# Substitutions in a minibinder against a Neorickettsia HigA2-like protein

The target was the HigA2-like helix-turn-helix domain-containing protein from Neorickettsia.

Target sequence: MLKDIVRDDKISEGGEYVDVDRFSISDPSQLSDVRSILVKRISQIIAYNNWSQKYAASLLKIDQPKVSQIKSFKTEGFSLERLLKFFILLGWKVDVRLTK

Starting minibinder: MLTLFYKPFKPKNKNLAYLEVVYDPEEGTMTNTMAYPPNAGGMKRKLRKFSRTLRFMLRLFYRANGVSEEEIEAYEYEDEDEDEDEDEDEDEDQ

All structures and binding effects described here were predicted by computation, not measured in experiments.

## Trial 1

Against the starting design, which served as the first reference, p.Met57Val/p.Phe61Tyr was predicted to weaken binding. In the binder's first helix, Met57 had reached across target Val96, Arg97 and Leu98, whereas the shorter valine met only Leu98. Tyr61 made hydrogen bonds to the backbone of target Ile25 and Asp27, but gave up the phenylalanine's packing along that stretch. Reduced nonpolar coverage at either position may have been the cost.

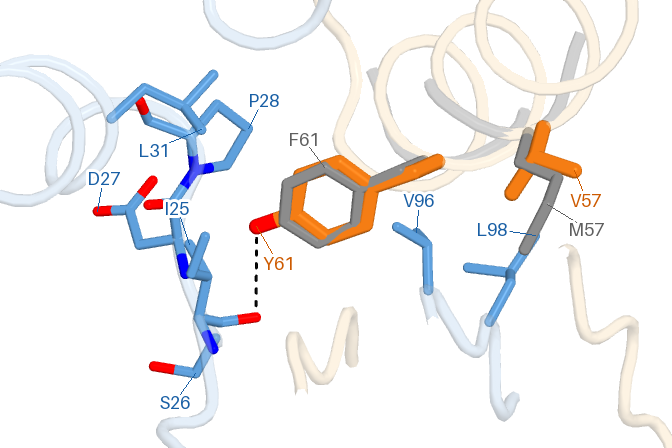
The p.Met57Val/p.Phe61Tyr sites, with old side chains in gray, new ones in orange and target residues, including Ile25, Pro28 and Leu98, in blue. Throughout, dashed lines are the polar contacts of just the one model drawn; some don't hold up in repeat predictions, and the text doesn't count them.

## Trial 2

A large loss of binding was predicted for p.Phe50Ala/p.Arg55Met. From the same helix, Phe50 had rested on target Ile88 and Val94, and Arg55 had formed a salt bridge with target Glu81. The variant could not be placed reliably on the target, so its contacts were unknown. Losing the ring, the charge or both plausibly unseated the helix.

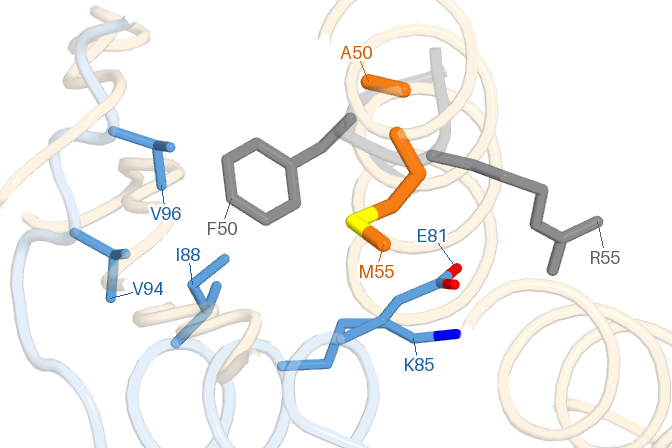
The p.Phe50Ala/p.Arg55Met variant laid onto the reference pose, near target Glu81, Ile88 and Val94.

## Trial 3

The pair p.Leu2Thr/p.Phe9Leu was predicted to weaken binding. Leu2, in the binder's first strand, had held target Ile25 through packing and a backbone hydrogen bond, while Phe9, in the following loop, had lain against target Trp92 and Lys93. Neither replacement kept a stable contact, and binder Met1 lost its backbone bond to target Thr99. The strand appeared to loosen at both ends.

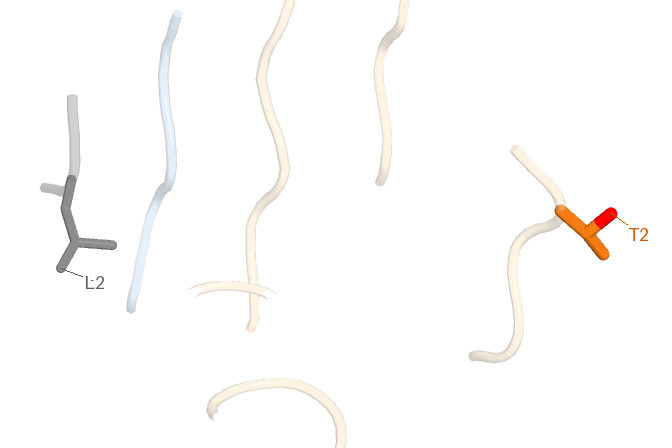
The p.Leu2Thr site, with the old binder laid onto the new pose and no target residue near enough to draw.

## Trial 4

With p.Tyr6Ile/p.Asn32Leu, binding was predicted to strengthen, and this variant became the reference. Tyr6 had occupied a hydrophobic patch that included target Phe23, Leu38, Phe87 and Trp92. Isoleucine covered less of it, but reached target Leu84 and gained a backbone hydrogen bond with target Asp21. In the binder's third strand, Leu32 kept the asparagine's backbone pairing with target Val96. Shedding a polar group may have helped at either site.

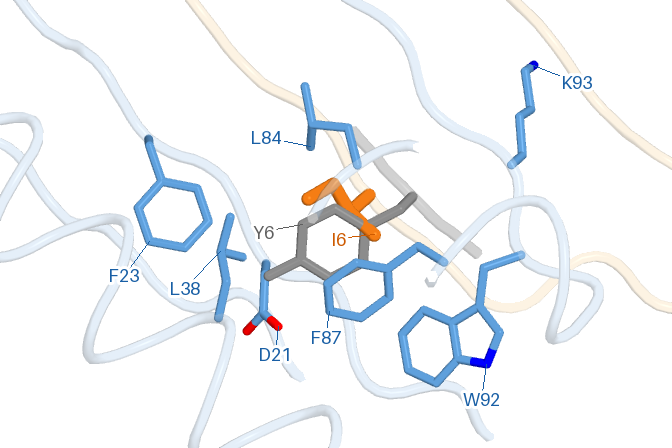
The p.Tyr6Ile substitution among target Asp21, Leu84, Phe87 and Trp92.

## Trial 5

Predicted binding was essentially unchanged by p.Phe5Glu/p.Met43Arg, so the reference stood. Glu5 kept the backbone bond to target Asp95, despite bringing a like charge beside it, and leaned on target Val20 instead of Arg22. In the first helix, Arg43 gave up the methionine's contact with target Leu89. Position 5 seemed to contribute mainly through its backbone.

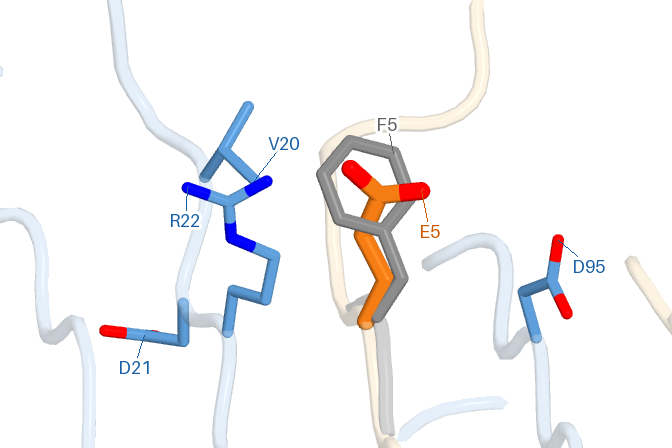
The p.Phe5Glu substitution beside target Val20, Arg22 and Asp95.

## Trial 6

The combination p.Phe5Glu/p.Ile6Phe/p.Tyr36Ala/p.Asn39Gly was predicted to strengthen binding and was carried forward. Phe6 retained the isoleucine's contacts and extended to target Phe23, Leu38 and Val94, restoring an aromatic ring without tyrosine's hydroxyl. Glu5 kept its backbone pairing, Ala36 only grazed the target, as Tyr36 had, and Gly39 newly brushed target Leu59 and Leu89. Fuller packing at position 6 was an attractive explanation, although that substitution was not tested alone.

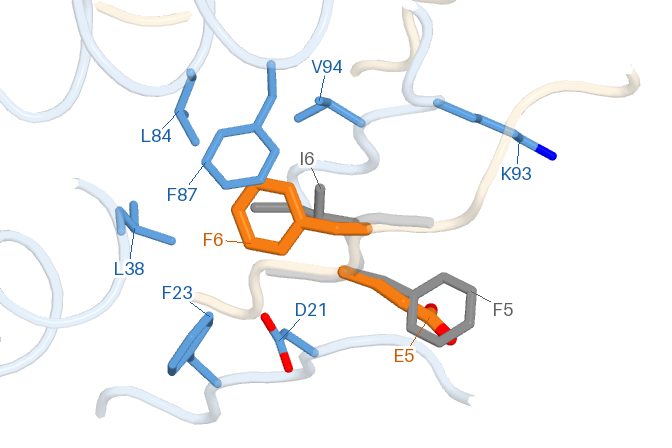
The p.Phe5Glu/p.Ile6Phe sites with target Phe23, Leu38, Phe87 and Val94.

## Trial 7

Binding was predicted to weaken sharply with p.Leu2Lys/p.Lys7Pro. Binder position 2 let go of target Ile25, and position 7 lost target Val20 and its backbone bond to Lys93. The binder shifted, and its first strand also came unpaired from target Arg97 and Thr99. Lysine is a poor partner for a nonpolar side chain and proline lacks the amide hydrogen used in strand pairing, so either could have disrupted the sheet.

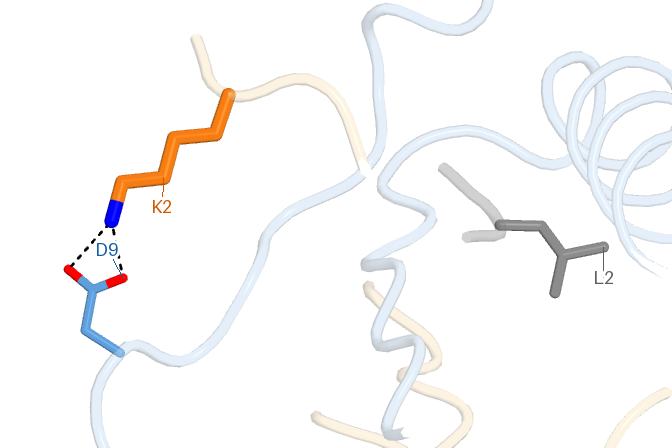
The p.Leu2Lys site near target Asp9, with the old binder laid onto the new pose.

## Trial 8

For p.Leu2Trp/p.Thr33His, the prediction was weaker binding. Trp2 left target Ile25 for Leu98 and Lys100. Binder Leu4 took over the backbone bond to Ile25, and binder Thr3 replaced Met1 opposite target Thr99, suggesting that the strand had slipped by two residues, perhaps to accommodate the bulky indole. His33 preserved a hydrogen bond to target Asp95 but lost the threonine's packing against Lys93.

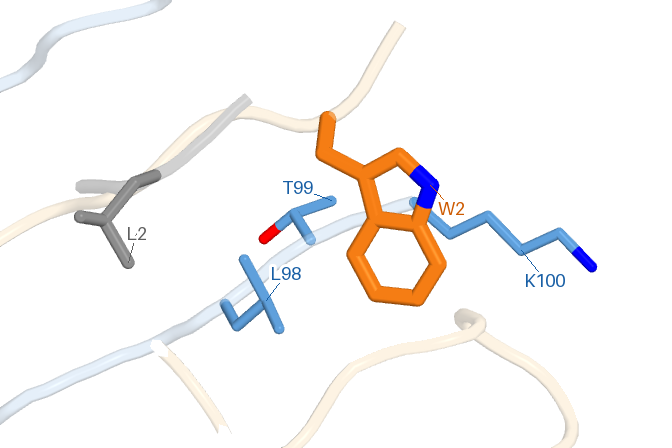
The p.Leu2Trp site by target Leu98, Thr99 and Lys100, with the old binder laid onto the new pose.

## Trial 9

The substitutions p.Phe9His/p.Asp81Asn made no appreciable difference to predicted binding and were not kept. His9 maintained the backbone bond to target Gly91, with its ring against Lys93 instead of Trp92. In the binder's acidic tail, Asn81 lost the aspartate's salt bridge to target Arg82, but also removed a like charge near target Asp63. Those effects may have cancelled.

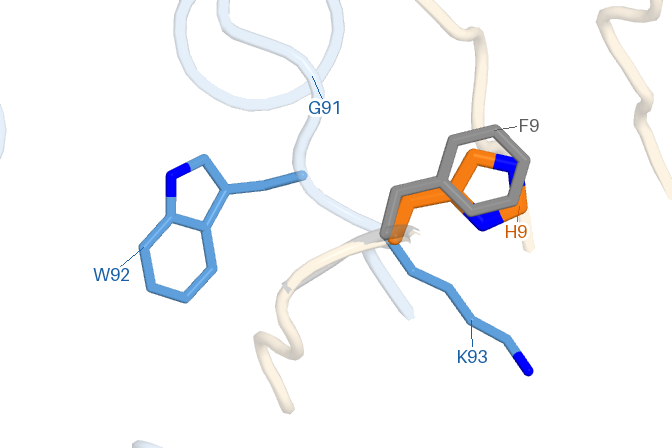
The p.Phe9His substitution next to target Gly91, Trp92 and Lys93.

## Trial 10

Stronger binding was predicted for p.Pro37Ala/p.Glu78Asp, which became the reference. Binder Glu78 had formed a salt bridge with target Arg35. The shorter aspartate instead hydrogen-bonded to the side chain and backbone of target Ser79 and lay against Arg82, while binder Asp79 gained a backbone bond to target Gly77. Ala37 lost only a glancing contact with target Gly91. A better-seated tail could explain the gain, though the loop substitution may have contributed.

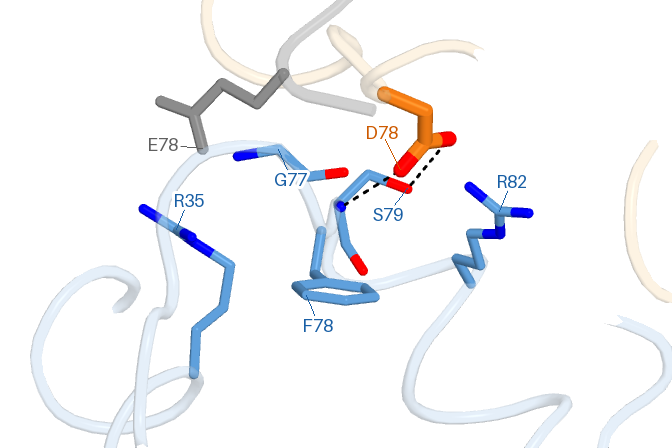
The p.Glu78Asp substitution with target Arg35, Gly77, Ser79 and Arg82.

## Trial 11

The set p.Met1Gln/p.Leu32Ile/p.Ala37Pro/p.Asp78Glu was predicted to weaken binding. Gln1 and Ile32 preserved their backbone bonds to the target, and the other two substitutions undid the previous trial. Glu78 returned to target Arg35 at the expense of the hydrogen bonds to Ser79, and binder Asp79 lost its bond to target Gly77. This fitted a preference for the shorter acid without isolating it.

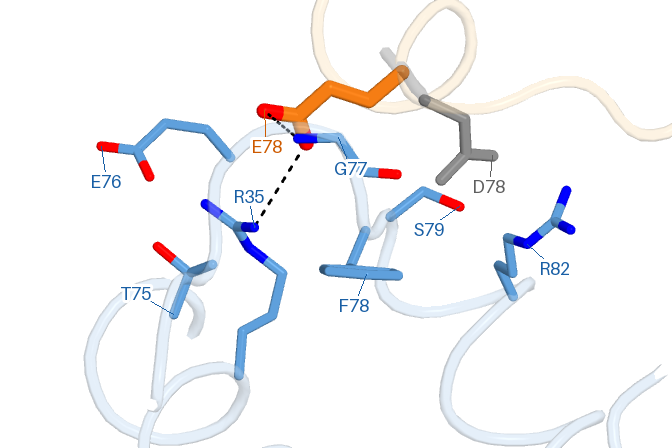
The p.Asp78Glu substitution near target Arg35, Gly77 and Ser79.

## Trial 12

Predicted binding weakened with p.Phe6Asp/p.Leu32Asn. Both positions kept their backbone hydrogen bonds, but Asp6 lost the ring's contacts with target Phe23, Leu38, Leu84 and Val94. It also put a carboxylate in nonpolar surroundings, close to the like charge of target Asp21. That was probably unfavorable, though the return to Asn32 may have added to the loss.

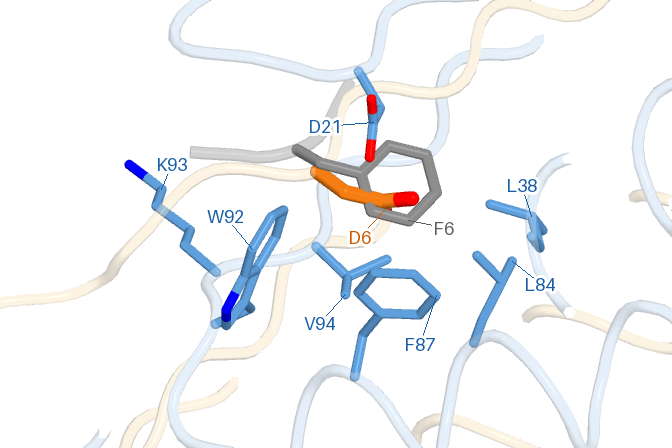
The p.Phe6Asp substitution among target Asp21, Leu38, Phe87 and Trp92.

## Trial 13

With p.Phe6Leu/p.Tyr77Phe, predicted binding stayed about level, and the reference was retained. Leu6 contacted target Phe87, Trp92 and Val94 but fell short of Phe23, Leu38 and Leu84. Phe77 rested on target Gly77 just as the tyrosine had. Position 6 therefore seemed to need hydrophobic character more than an aromatic ring as such.

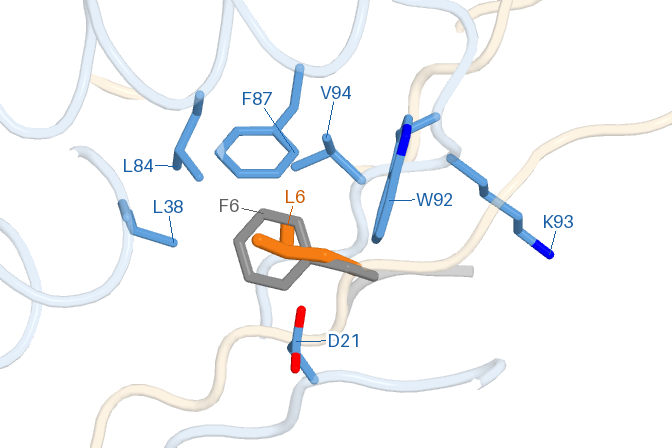
The p.Phe6Leu substitution with target Phe87, Trp92 and Val94.

## Trial 14

Neither a gain nor a loss of binding was predicted for p.Ser51Arg/p.Asp81His, which was not adopted. In the first helix, Ser51 had hydrogen-bonded to target Glu81 and Lys85, whereas arginine merely skimmed Glu81. His81 lost the salt bridge to target Arg82, but binder Asp78 picked one up with the same arginine, so neighboring acids in the tail may have covered for one another.

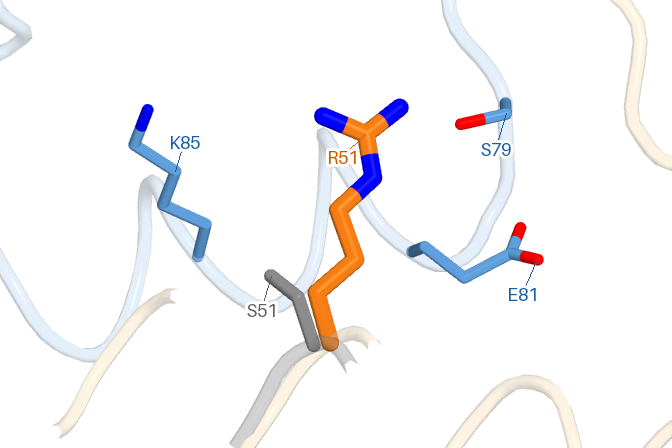
The p.Ser51Arg substitution beside target Ser79, Glu81 and Lys85.

## Trial 15

The pair p.Pro38Ile/p.Asp83Ala was predicted to strengthen binding and gave the new reference. Pro38, in the loop after the binder's third strand, had made no lasting contact, while isoleucine settled against target Trp51, Leu59 and Leu90. Ala83 withdrew from target Asp63, removing an acid from beside another acid. Both added hydrophobic burial and reduced repulsion were plausible contributors.

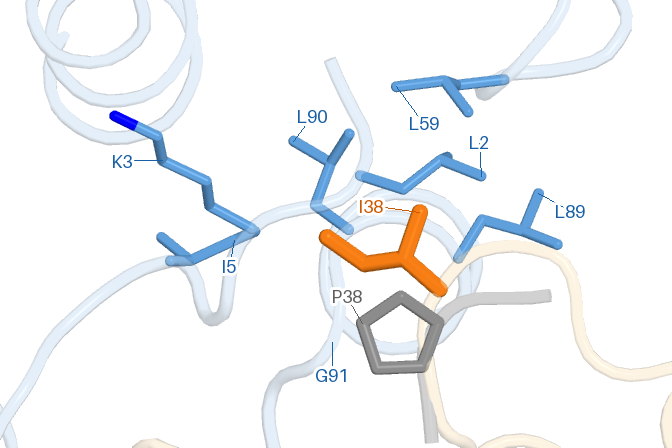
The p.Pro38Ile substitution near target Leu59, Leu89 and Leu90.

## Trial 16

Much weaker binding was predicted for p.Met1Gln/p.Phe6Ile/p.Ala36Tyr/p.Ile38Lys. The charged Lys38 abandoned target Trp51, Leu59 and Leu90 and only brushed Tyr55, while Ile6 lost target Phe23, Leu38 and Val94. Contacts at binder positions 1 and 36 were unchanged. Since Ile6 had served in an earlier reference, the size of the loss may have reflected thinning two hydrophobic contact areas at once.

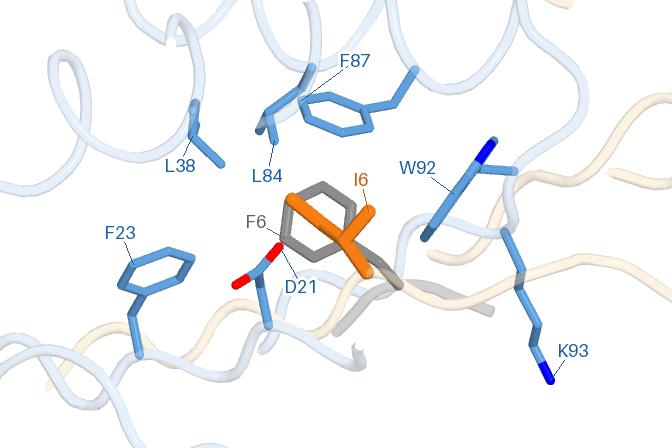
The p.Phe6Ile substitution among target Phe23, Leu38, Leu84 and Phe87.

## Trial 17

The combination p.Met1Gln/p.Phe9Gln/p.Ser68Glu/p.Asp78Glu was predicted to weaken binding greatly. Gln9 kept the backbone bond to target Gly91 but lost the ring's packing against Trp92 and Lys93. Glu78 surrendered the hydrogen bonds to target Ser79 and this time sat near the like charge of Glu81. Gln1 paired as before, and position 68 remained off the interface, so the visible losses centered on binder positions 9 and 78.

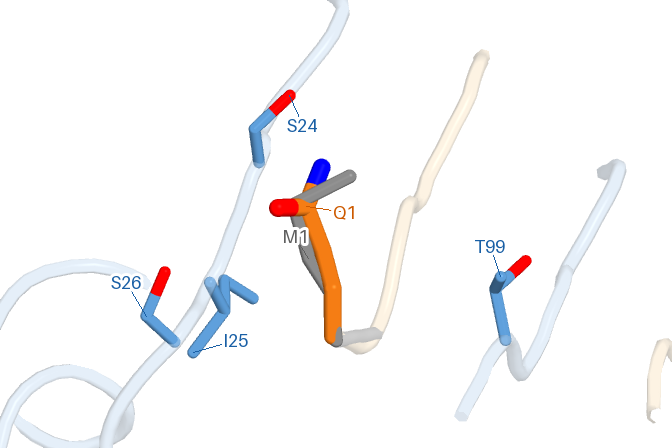
The p.Met1Gln substitution with target Ser24, Ile25, Ser26 and Thr99.

## Trial 18

Predicted binding held steady with p.Tyr62Trp/p.Glu92Pro, leaving the reference in place. In the first helix, Trp62 covered target Pro28 and Leu31 as tyrosine had, while binder Tyr75 lost its contact with Pro28. The larger ring found no new partner, and binder position 92 engaged the target in neither form.

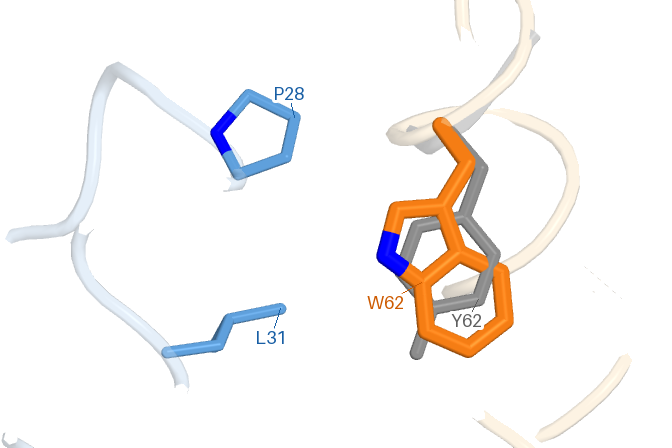
The p.Tyr62Trp substitution beside target Pro28 and Leu31.

## The final design and what the target favored

The best design came from trial 15 and was predicted to bind far more strongly than the start, with a confidently modelled interface. It carried p.Phe5Glu/p.Tyr6Phe/p.Asn32Leu/p.Tyr36Ala/p.Pro37Ala/p.Pro38Ile/p.Asn39Gly/p.Glu78Asp/p.Asp83Ala.

Final sequence: MLTLEFKPFKPKNKNLAYLEVVYDPEEGTMTLTMAAAIGAGGMKRKLRKFSRTLRFMLRLFYRANGVSEEEIEAYEYDDEDEAEDEDEDEDEDQ

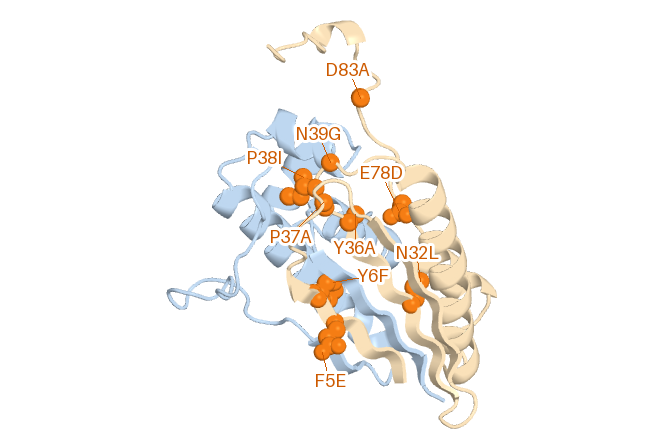
The whole final complex, with the target in pale blue, the binder in pale orange and side chains that differ from the start as orange spheres.

The predictions favored a binder whose first and third strands paired with the target's backbone along Asp21 to Ile25 and Lys93 to Lys100. On that framework they favored leucine at binder position 2, phenylalanine or leucine at 6, a ring such as phenylalanine or histidine at 9, and isoleucine at 38. The first helix did best keeping Phe50, Met57 and Phe61 against nonpolar target surface and Arg55 opposite target Glu81. In the tail, the preference was for a short acid at 78, bonded to target Ser79, and a neutral residue at 83, near target Asp63. Binder positions 5, 43, 51, 62 and 81 tolerated the replacements tried.

Because substitutions always came in groups, these individual preferences remained inferences. The predictions argued against polar or oversized residues at binder position 2, proline within the first strand, smaller side chains at 50 and 57, glutamate at 78, and charges at 6 or 38, where the target offered hydrophobic surface.